A phenylalanine lies in a hydrophobic groove between strands of the target, a fimbrial-type adhesion domain-containing protein from Burkholderia ubonensis. A 75-residue minibinder lays its first strand along this groove and rests a helix beside it. All structures and binding effects described here come from prediction, not experiment.

Target sequence: MLVAFGLPLASLQAAHAADDSGTVHFNGKVLANTCTLVANQINVDMGSVLAKDFKTAGTSGPNHDVPIQLTGCGSETTGATVTFKGTGDDVKPDYLKVGTGAADDATGIGIELLDKNNTEVALNQPSIDYGLKEGNNDLLFKARYISTAANVTAGNANSEAQFDIQYR

Starting binder: STTRGFLFIPPDEDPDNLLVLMLNFGRRLKEEGEDADEIIEIIIEFEEEYDFSEFEKELTPDQKEMLEIVKARAQ

Predicted structure:
């Protein structure tokens, strides 16, 4: 005859604590104030210019479009500035320097950047504010050759810059 | 918040001259401690379009160094 020591079955009903807690629900949306470049590389064909046409310093060639195209601009996008960053001309640092430093580079000439109002955009300085709308936007800039000397010499007049778009 | 792009003003339509501009710009970005990944990807795509094997012999040492970085990335 085995004597089983039975544990008393005590039902411990857990006391339900009064439910004084609330739930906080956070609802919201993160909105964009940025855009996407359609093309992150822009090649501008400036054509050829004749050195003889630049008879005094500050003579300019024709304008060429520099179209910065934006897509997917968010609902909070209201404006932007553009800064072109590059190597400044030795005489006029606000102008983009031409050539690679080679002996066959053009001399006495640089590249001036212009905004939509045909006002100079100094290299390494922000442009005027361009108003933006949601979706697609075009930020038109222009480039032109401009002499820095009375004697422009023929040669390579290539150049390059980075541009940064700052949204507000 | 910012977005970055690149402007090239090539002297002509010769792809050799555009490659030089791209390499010089990539080198300048790296010298300034900036991110060059985007220009490297652009150069990789450009080398897929054109055969530069003869022109590469005419590059400067600094341009060749930059091109070796590009080619290592492309592998």
């Amino acid at each position: 005859m085995l004597v089983a020591f039975g544990l008393p079955l005590a039902s411990l009903q857990a006391a339900h604590a009064a439910d004084d807690s609330g739930t906080v629900h956070f609802n919201g949306k993160v909105l964009a104030n940025t855009c996407t470049l359609v093309a992150n590389q822009i090649n501008v064909d400036m054509g050829s210019v004749l050195a003889k046409d630049f008879k005094t310093a500050g003579t300019s060639g024709p304008n060429h479009d520099v179209p910065i195209q934006l897509t997917g601009c968010g609902s909070e996008t209201t404006g932007a500035t553009v800064t072109f960053k590059g190597t400044g001309d030795d005489v006029k640092p606000d102008y983009l320097k031409v050539g690679t430093g080679a002996a066959d580079d053009a001399t006495g000439i640089g590249i001036e950047l212009l905004d939509k109002n045909n006002t100079e955009v100094a290299l390494n300085q922000p442009s005027i504010d361009y108003g933006l709308k949601e979706g697609n936007n075009d930020l038109l800039f222009k480039a032109r050759y401009i002499s820095t000397a009375a004697n422009v010499t023929a040669g390579n007049a290539n150049s390059e810059a980075q541009f940064d778009i700052q949204y507000r | 918040s910012t977005t970055r792009g690149f402007l090239f003003i090539p002297p002509d339509e010769d792809p050799d001259n555009l490659l030089v501009l791209m390499l010089n710009f990539g080198r300048r970005l790296k010298e300034e401690g900036e991110d060059a990944d985007e220009i490297i990807e652009i150069i990789i795509e450009f080398e897929e379009e054109y055969d530069f094997s003869e022109f590469e012999k005419e590059l400067t040492p600094d341009q060749k160094e930059m091109l070796e970085i590009v080619k290592a990335r492309a592998q």

Each step makes substitutions in the parent sequence, the best binder so far, and is compared with it.

## Step 1: R4L+F25W

Binder R4, on the strand, touches target Q162, while F25, on the first helix, covers target E160, A161 and Q162. Per the model, R4L+F25W probably lowers affinity, and the parent stays. No reliable complex emerges, so contacts cannot explain the loss.

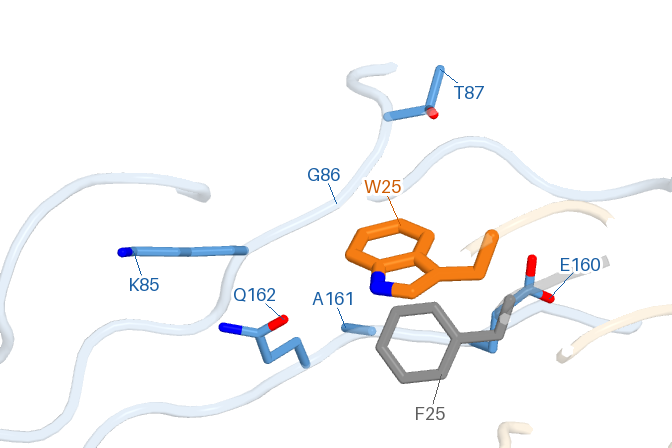
F25W near target E160, A161 and Q162, with the old side chain gray, the new one orange and target residues blue. These views use one predicted model apiece and draw its polar contacts as dashes; the text follows the consensus of the predictions, so the two can differ.

## Step 2: F6Y+L7M

Binder F6 pairs through its backbone with target N40 and I42; L7 sits among target I42, V44, V66, F84 and A161. F6Y+L7M is predicted to be strongly affinity-enhancing and is carried forward. Y6 adds contact with target Q162, and M7 trades side-chain contact with I42 and A161 for target L113. Flexible methionine may reach further into the groove, although either substitution could supply the gain.

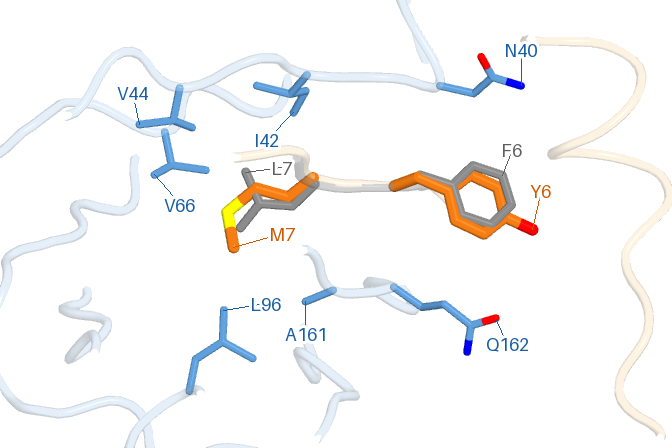
L7M and F6Y with target I42, V44, V66 and Q162.

## Step 3: T3Q+Y6F+P11D+F25L

On the strand, binder T3 touches target L37, I165 and Y167, and Y6 touches Q162. Loop residue P11 meets target N158, and F25 covers E160 and Q162. With these four substitutions, predicted affinity rises, giving a new parent. Q3 preserves the hydrogen bonds to target I165 and Y167, F6 retains Q162, and L25 rests on E160 and A161. D11 hydrogen-bonds to the target A157 backbone, possibly anchoring the loop, but individual contributions are unresolved.

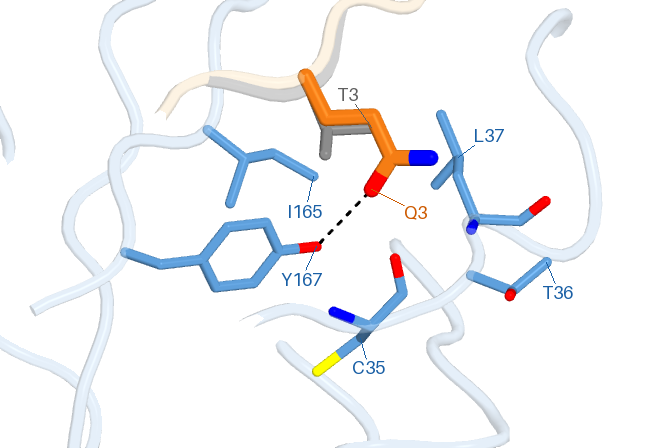
T3Q with target L37, I165 and Y167.

## Step 4: F6L+D11S

Binder F6 lies against target Q162, and D11 contacts target A157 and N158. Against the parent, F6L+D11S is computed to bind far worse and is dropped. L6 loses Q162, S11 bonds to N158 while leaving A157, and binder M7 loses target L113. Smaller side chains may support the strand less well.

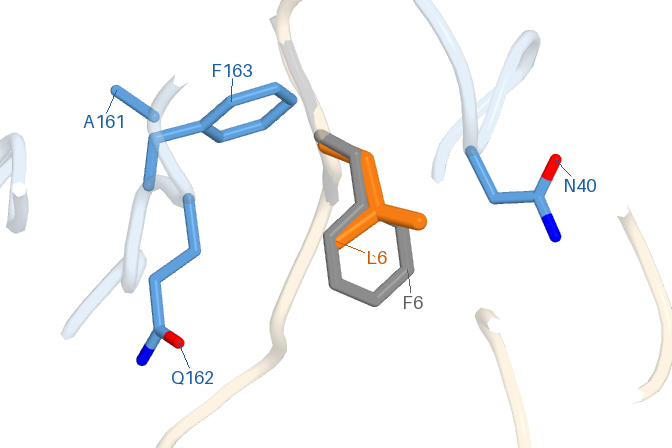
F6L with target N40, Q162 and F163.

## Step 5: F8H+D11L

Binder F8 lies between target Q41 and E160; D11 bonds to the target A157 backbone. The model suggests that F8H+D11L sharply lowers affinity, so the parent stands. H8 hydrogen-bonds to both Q41 and E160, while L11 only grazes target N156 and N158. Exposed hydrogen bonds compete with water and may not repay the loss of the phenyl ring and the loop's polar anchor.

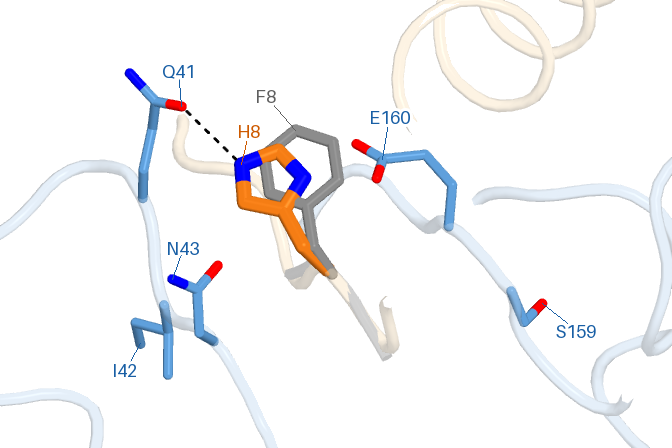
F8H with target Q41, N43 and E160.

## Step 6: S1M+D11N+L18I+L21M

Binder S1 makes backbone bonds to target Q166 and Y167, and D11 to A157 through its side chain. On the helix, L18 skims target Q41 and N43, and L21 covers N158, S159 and E160. The set is predicted to be affinity-reducing and is discarded. M1 gains target T34 but loses the Q166 bond, I18 loses contact, and M21 leaves S159. N11 bonds well to the target loop, so the cost may lie elsewhere.

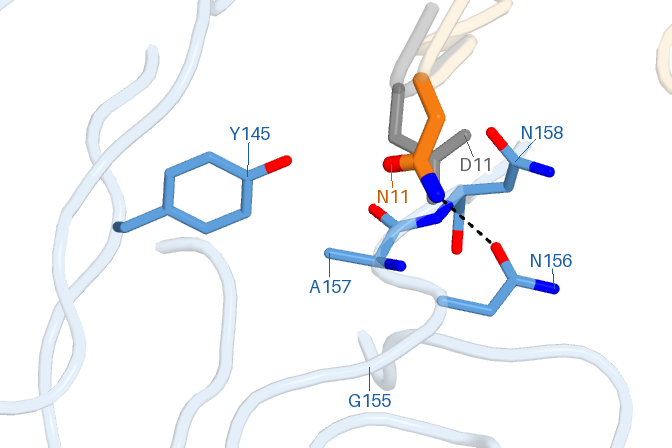
D11N with target N156, A157 and N158.

## Step 7: R4K+F6W

Binder R4 and F6 both touch target Q162. Through R4K+F6W, modelled affinity falls, and the parent is kept. K4 makes only glancing contacts, whereas W6 retains Q162 and adds packing on target N40. The weaker contact at position 4 or the indole's bulk could be responsible.

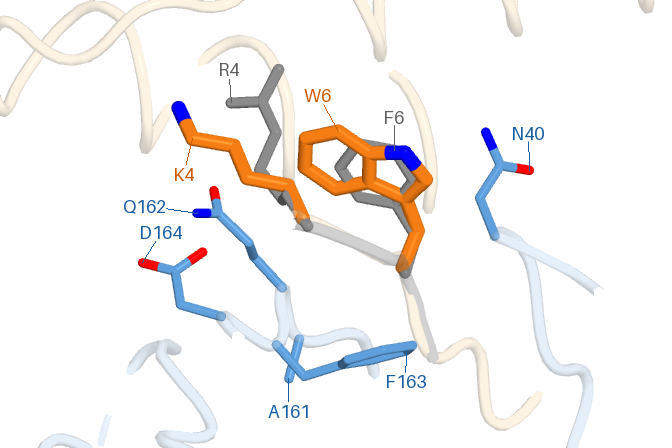
F6W and R4K with target N40, Q162 and D164.

## Step 8: S1D+F6Q

Binder S1 pairs with target Q166 and Y167, and F6 leans on Q162. S1D+F6Q compares far worse in predicted binding and is set aside. D1 keeps the backbone bonds, but Q6 loses Q162 and binder M7 loses target L113. This echoes step 4, suggesting that a ring at position 6 helps seat the strand.

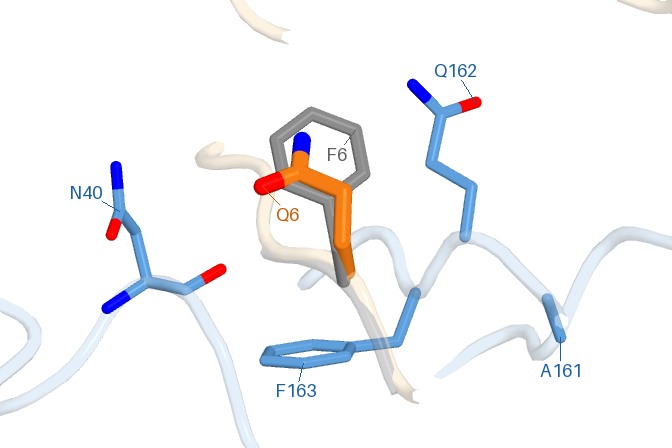
F6Q with target N40, Q162 and F163.

## Step 9: F8K+E34M

Binder F8 touches target Q41 and E160, and E34, in a loop, hydrogen-bonds to target Q162. Per the model, F8K+E34M probably lowers affinity greatly; neither is retained. The complex is too uncertain to read contacts from, and placing lysine near E160 brings no evident rescue.

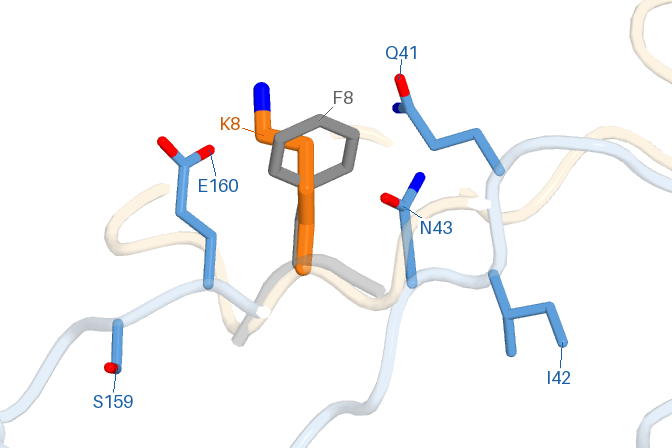
F8K with target Q41, N43 and E160.

## Step 10: D11T+L21H

Binder D11 contacts target A157 and N158, while L21 spans target N158 to E160. The prediction for D11T+L21H is reduced affinity, leaving the parent unchanged. T11 bonds to N158 but loses A157, and H21 adds a hydrogen bond to E160. Binder M7 again loses target L113, so poorer groove packing may outweigh the new bonds.

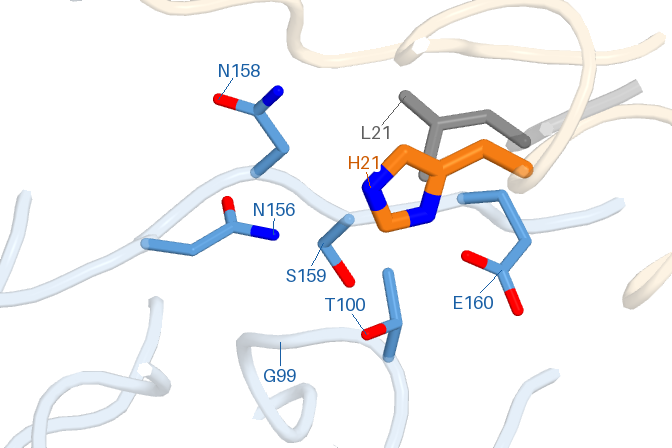
L21H with target N158, S159 and E160.

## Step 11: R28M+E34H

Binder R28, on the helix, touches target G86, and E34 bonds to target Q162. With R28M+E34H, predicted affinity rises, and the pair enters the parent sequence. M28 stays on G86, H34 settles against target K85, and binder L29 now reaches Q162. Replacing two charged side chains may let this end of the helix pack with a smaller desolvation cost.

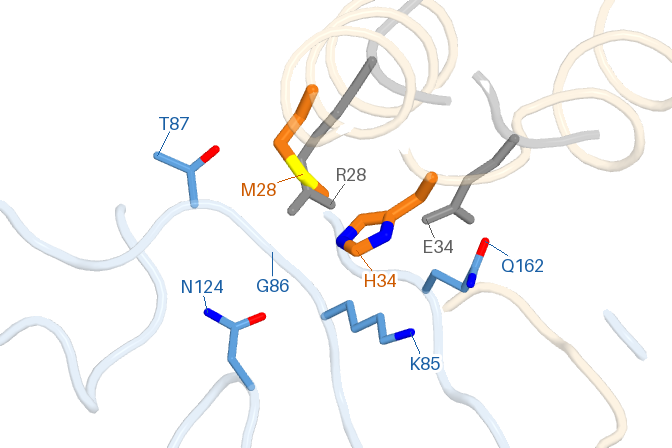
R28M and E34H with target K85, G86 and Q162.

## Step 12: V20G+M22N

On the helix, binder V20 touches target T100 and M22 brushes target Q41. V20G+M22N is computed to bind far worse than the parent and is rejected. Neither new residue holds a contact. Glycine and asparagine are also poor helix formers, which may compound the lost packing.

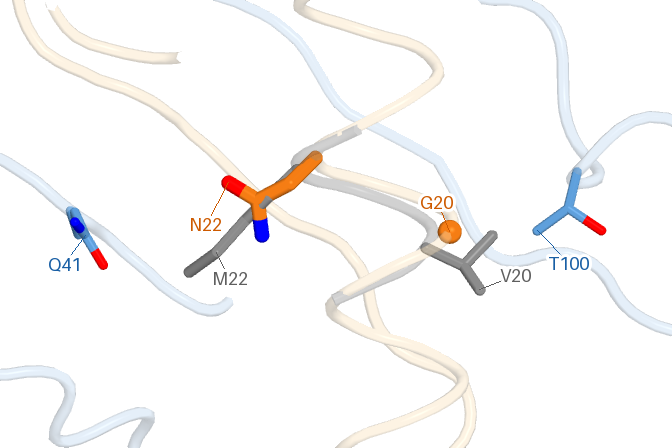
V20G and M22N with target Q41 and T100.

## Step 13: L18I+L29A

Binder L18 skims target Q41 and N43, and L29 rests on target Q162. The model points to much lower affinity for L18I+L29A, so the parent remains. I18 still grazes N43, but A29 loses contact; binder F8 also leaves target E160, and H34 leaves K85. Shortening position 29 plausibly loosens the surrounding packing.

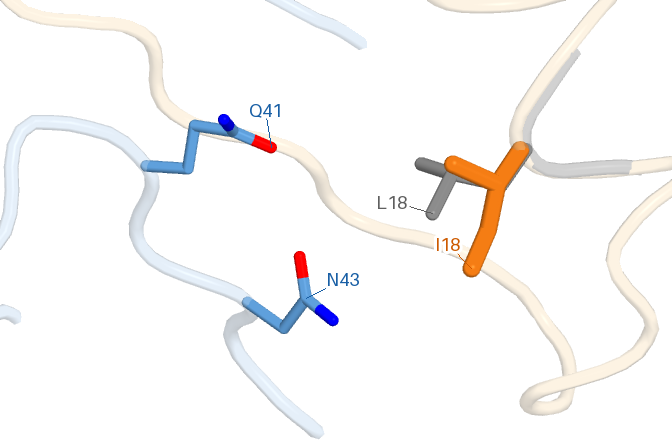
L18I with target Q41 and N43.

## Step 14: F8M+L25A

Binder F8 contacts target Q41 and E160, and L25 covers E160 and A161. F8M+L25A is predicted to be strongly affinity-reducing and is not kept. M8 loses E160, which A25 hardly reaches. Binder L29 and H34 also lose their target contacts, suggesting a shifted helix.

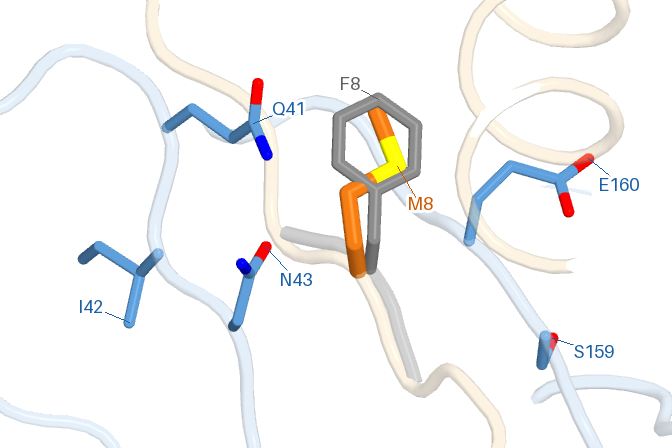
F8M with target Q41, N43 and E160.

## Step 15: L25A+M28R

Binder L25 lies on target E160 and A161, and M28 on target G86. With L25A+M28R, computed affinity falls steeply, and the parent holds. R28 forms a salt bridge with E160, yet A25 loses A161, and binder L29 and H34 again disengage. The repetition implicates L25A, although it is never tested alone.

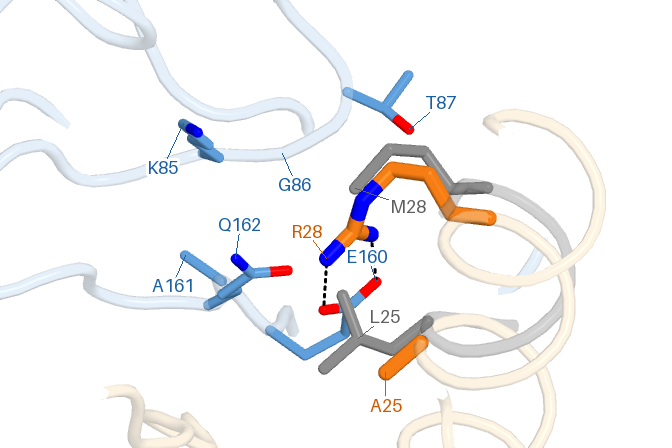
M28R and L25A with target G86, E160 and A161.

## Step 16: S1T+D11E+L21F+D35R

Binder S1 pairs with target Q166 and Y167, D11 now bonds to N158, L21 touches N158 and E160, and loop residue D35 grazes Q162. This combination is predicted to bind far worse and is dropped. Without a dependable bound arrangement, the cause stays unknown.

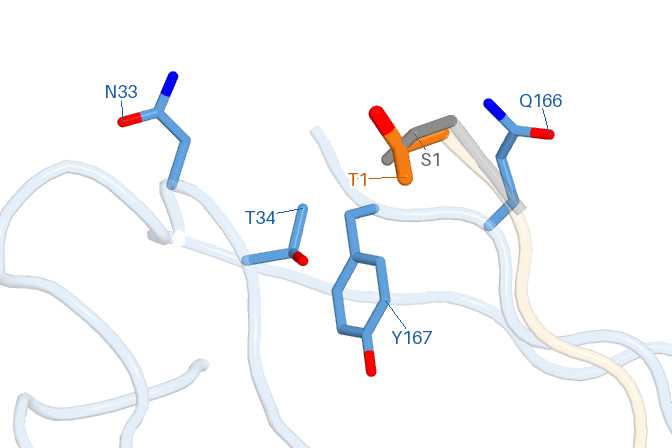
S1T with target T34, Q166 and Y167.

## Step 17: M7L+L25F

Binder M7 sits among target V44, V66, F84 and L113, while L25 covers target E160 and A161. Per the model, M7L+L25F probably lowers affinity substantially, and the parent is retained. No trustworthy complex forms. Both substitutions restore starting residues, suggesting that at least one of the earlier replacements matters.

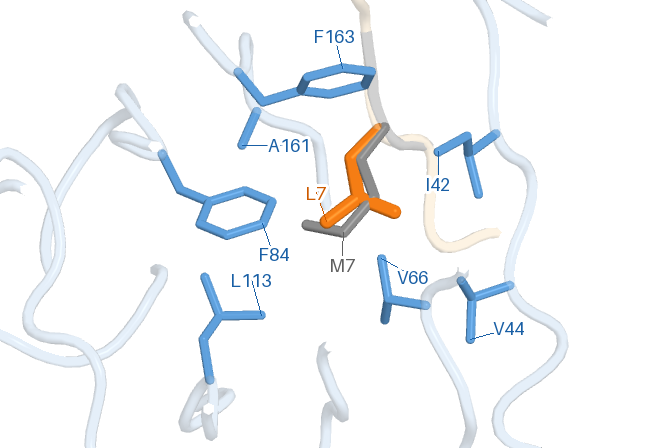
M7L with target V44, V66, F84 and L113.

## The design and its site

The best design comes from step 11 and carries T3Q+L7M+P11D+F25L+R28M+E34H. It is predicted to bind far better than the start, with a confidently modelled interface.

Final binder: STQRGFMFIPDDEDPDNLLVLMLNLGRMLKEEGHDADEIIEIIIEFEEEYDFSEFEKELTPDQKEMLEIVKARAQ

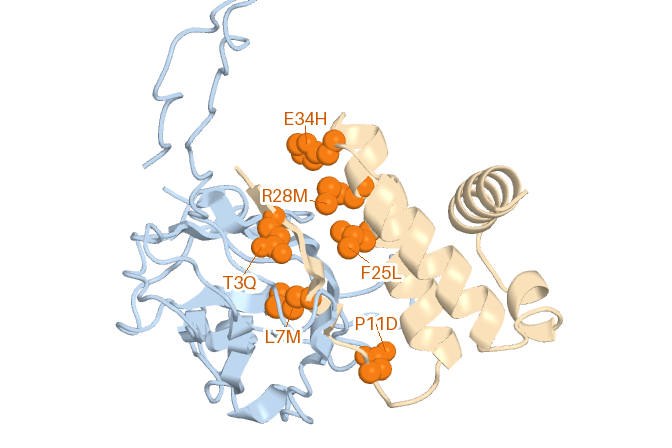
The final complex, with the target pale blue, the binder pale orange and side chains that differ from the start as orange spheres.

The predictions favor a binder strand that pairs with target N40, I42 and V44 on one side and S159 through Y167 on the other. Binder M7 and I9 supply hydrophobic side chains to the groove, M7 near target F84 and L113, and I9 near M46 and I111. Phenylalanine suits binder position 8, phenylalanine or tyrosine position 6, and aspartate position 11, beside target N158.

On the binder helix, the favored side chains are aliphatic: V20, L21, L25, M28 and L29 cover target T100, N158, E160 to Q162 and G86, with binder H34 against target K85. Since substitutions always come in groups, these single-position preferences are inferences. The predictions argue against tryptophan at binder positions 6 or 25, removing the rings at 6 or 8, shrinking the helix's contact residues, and trading packing for exposed hydrogen bonds or salt bridges.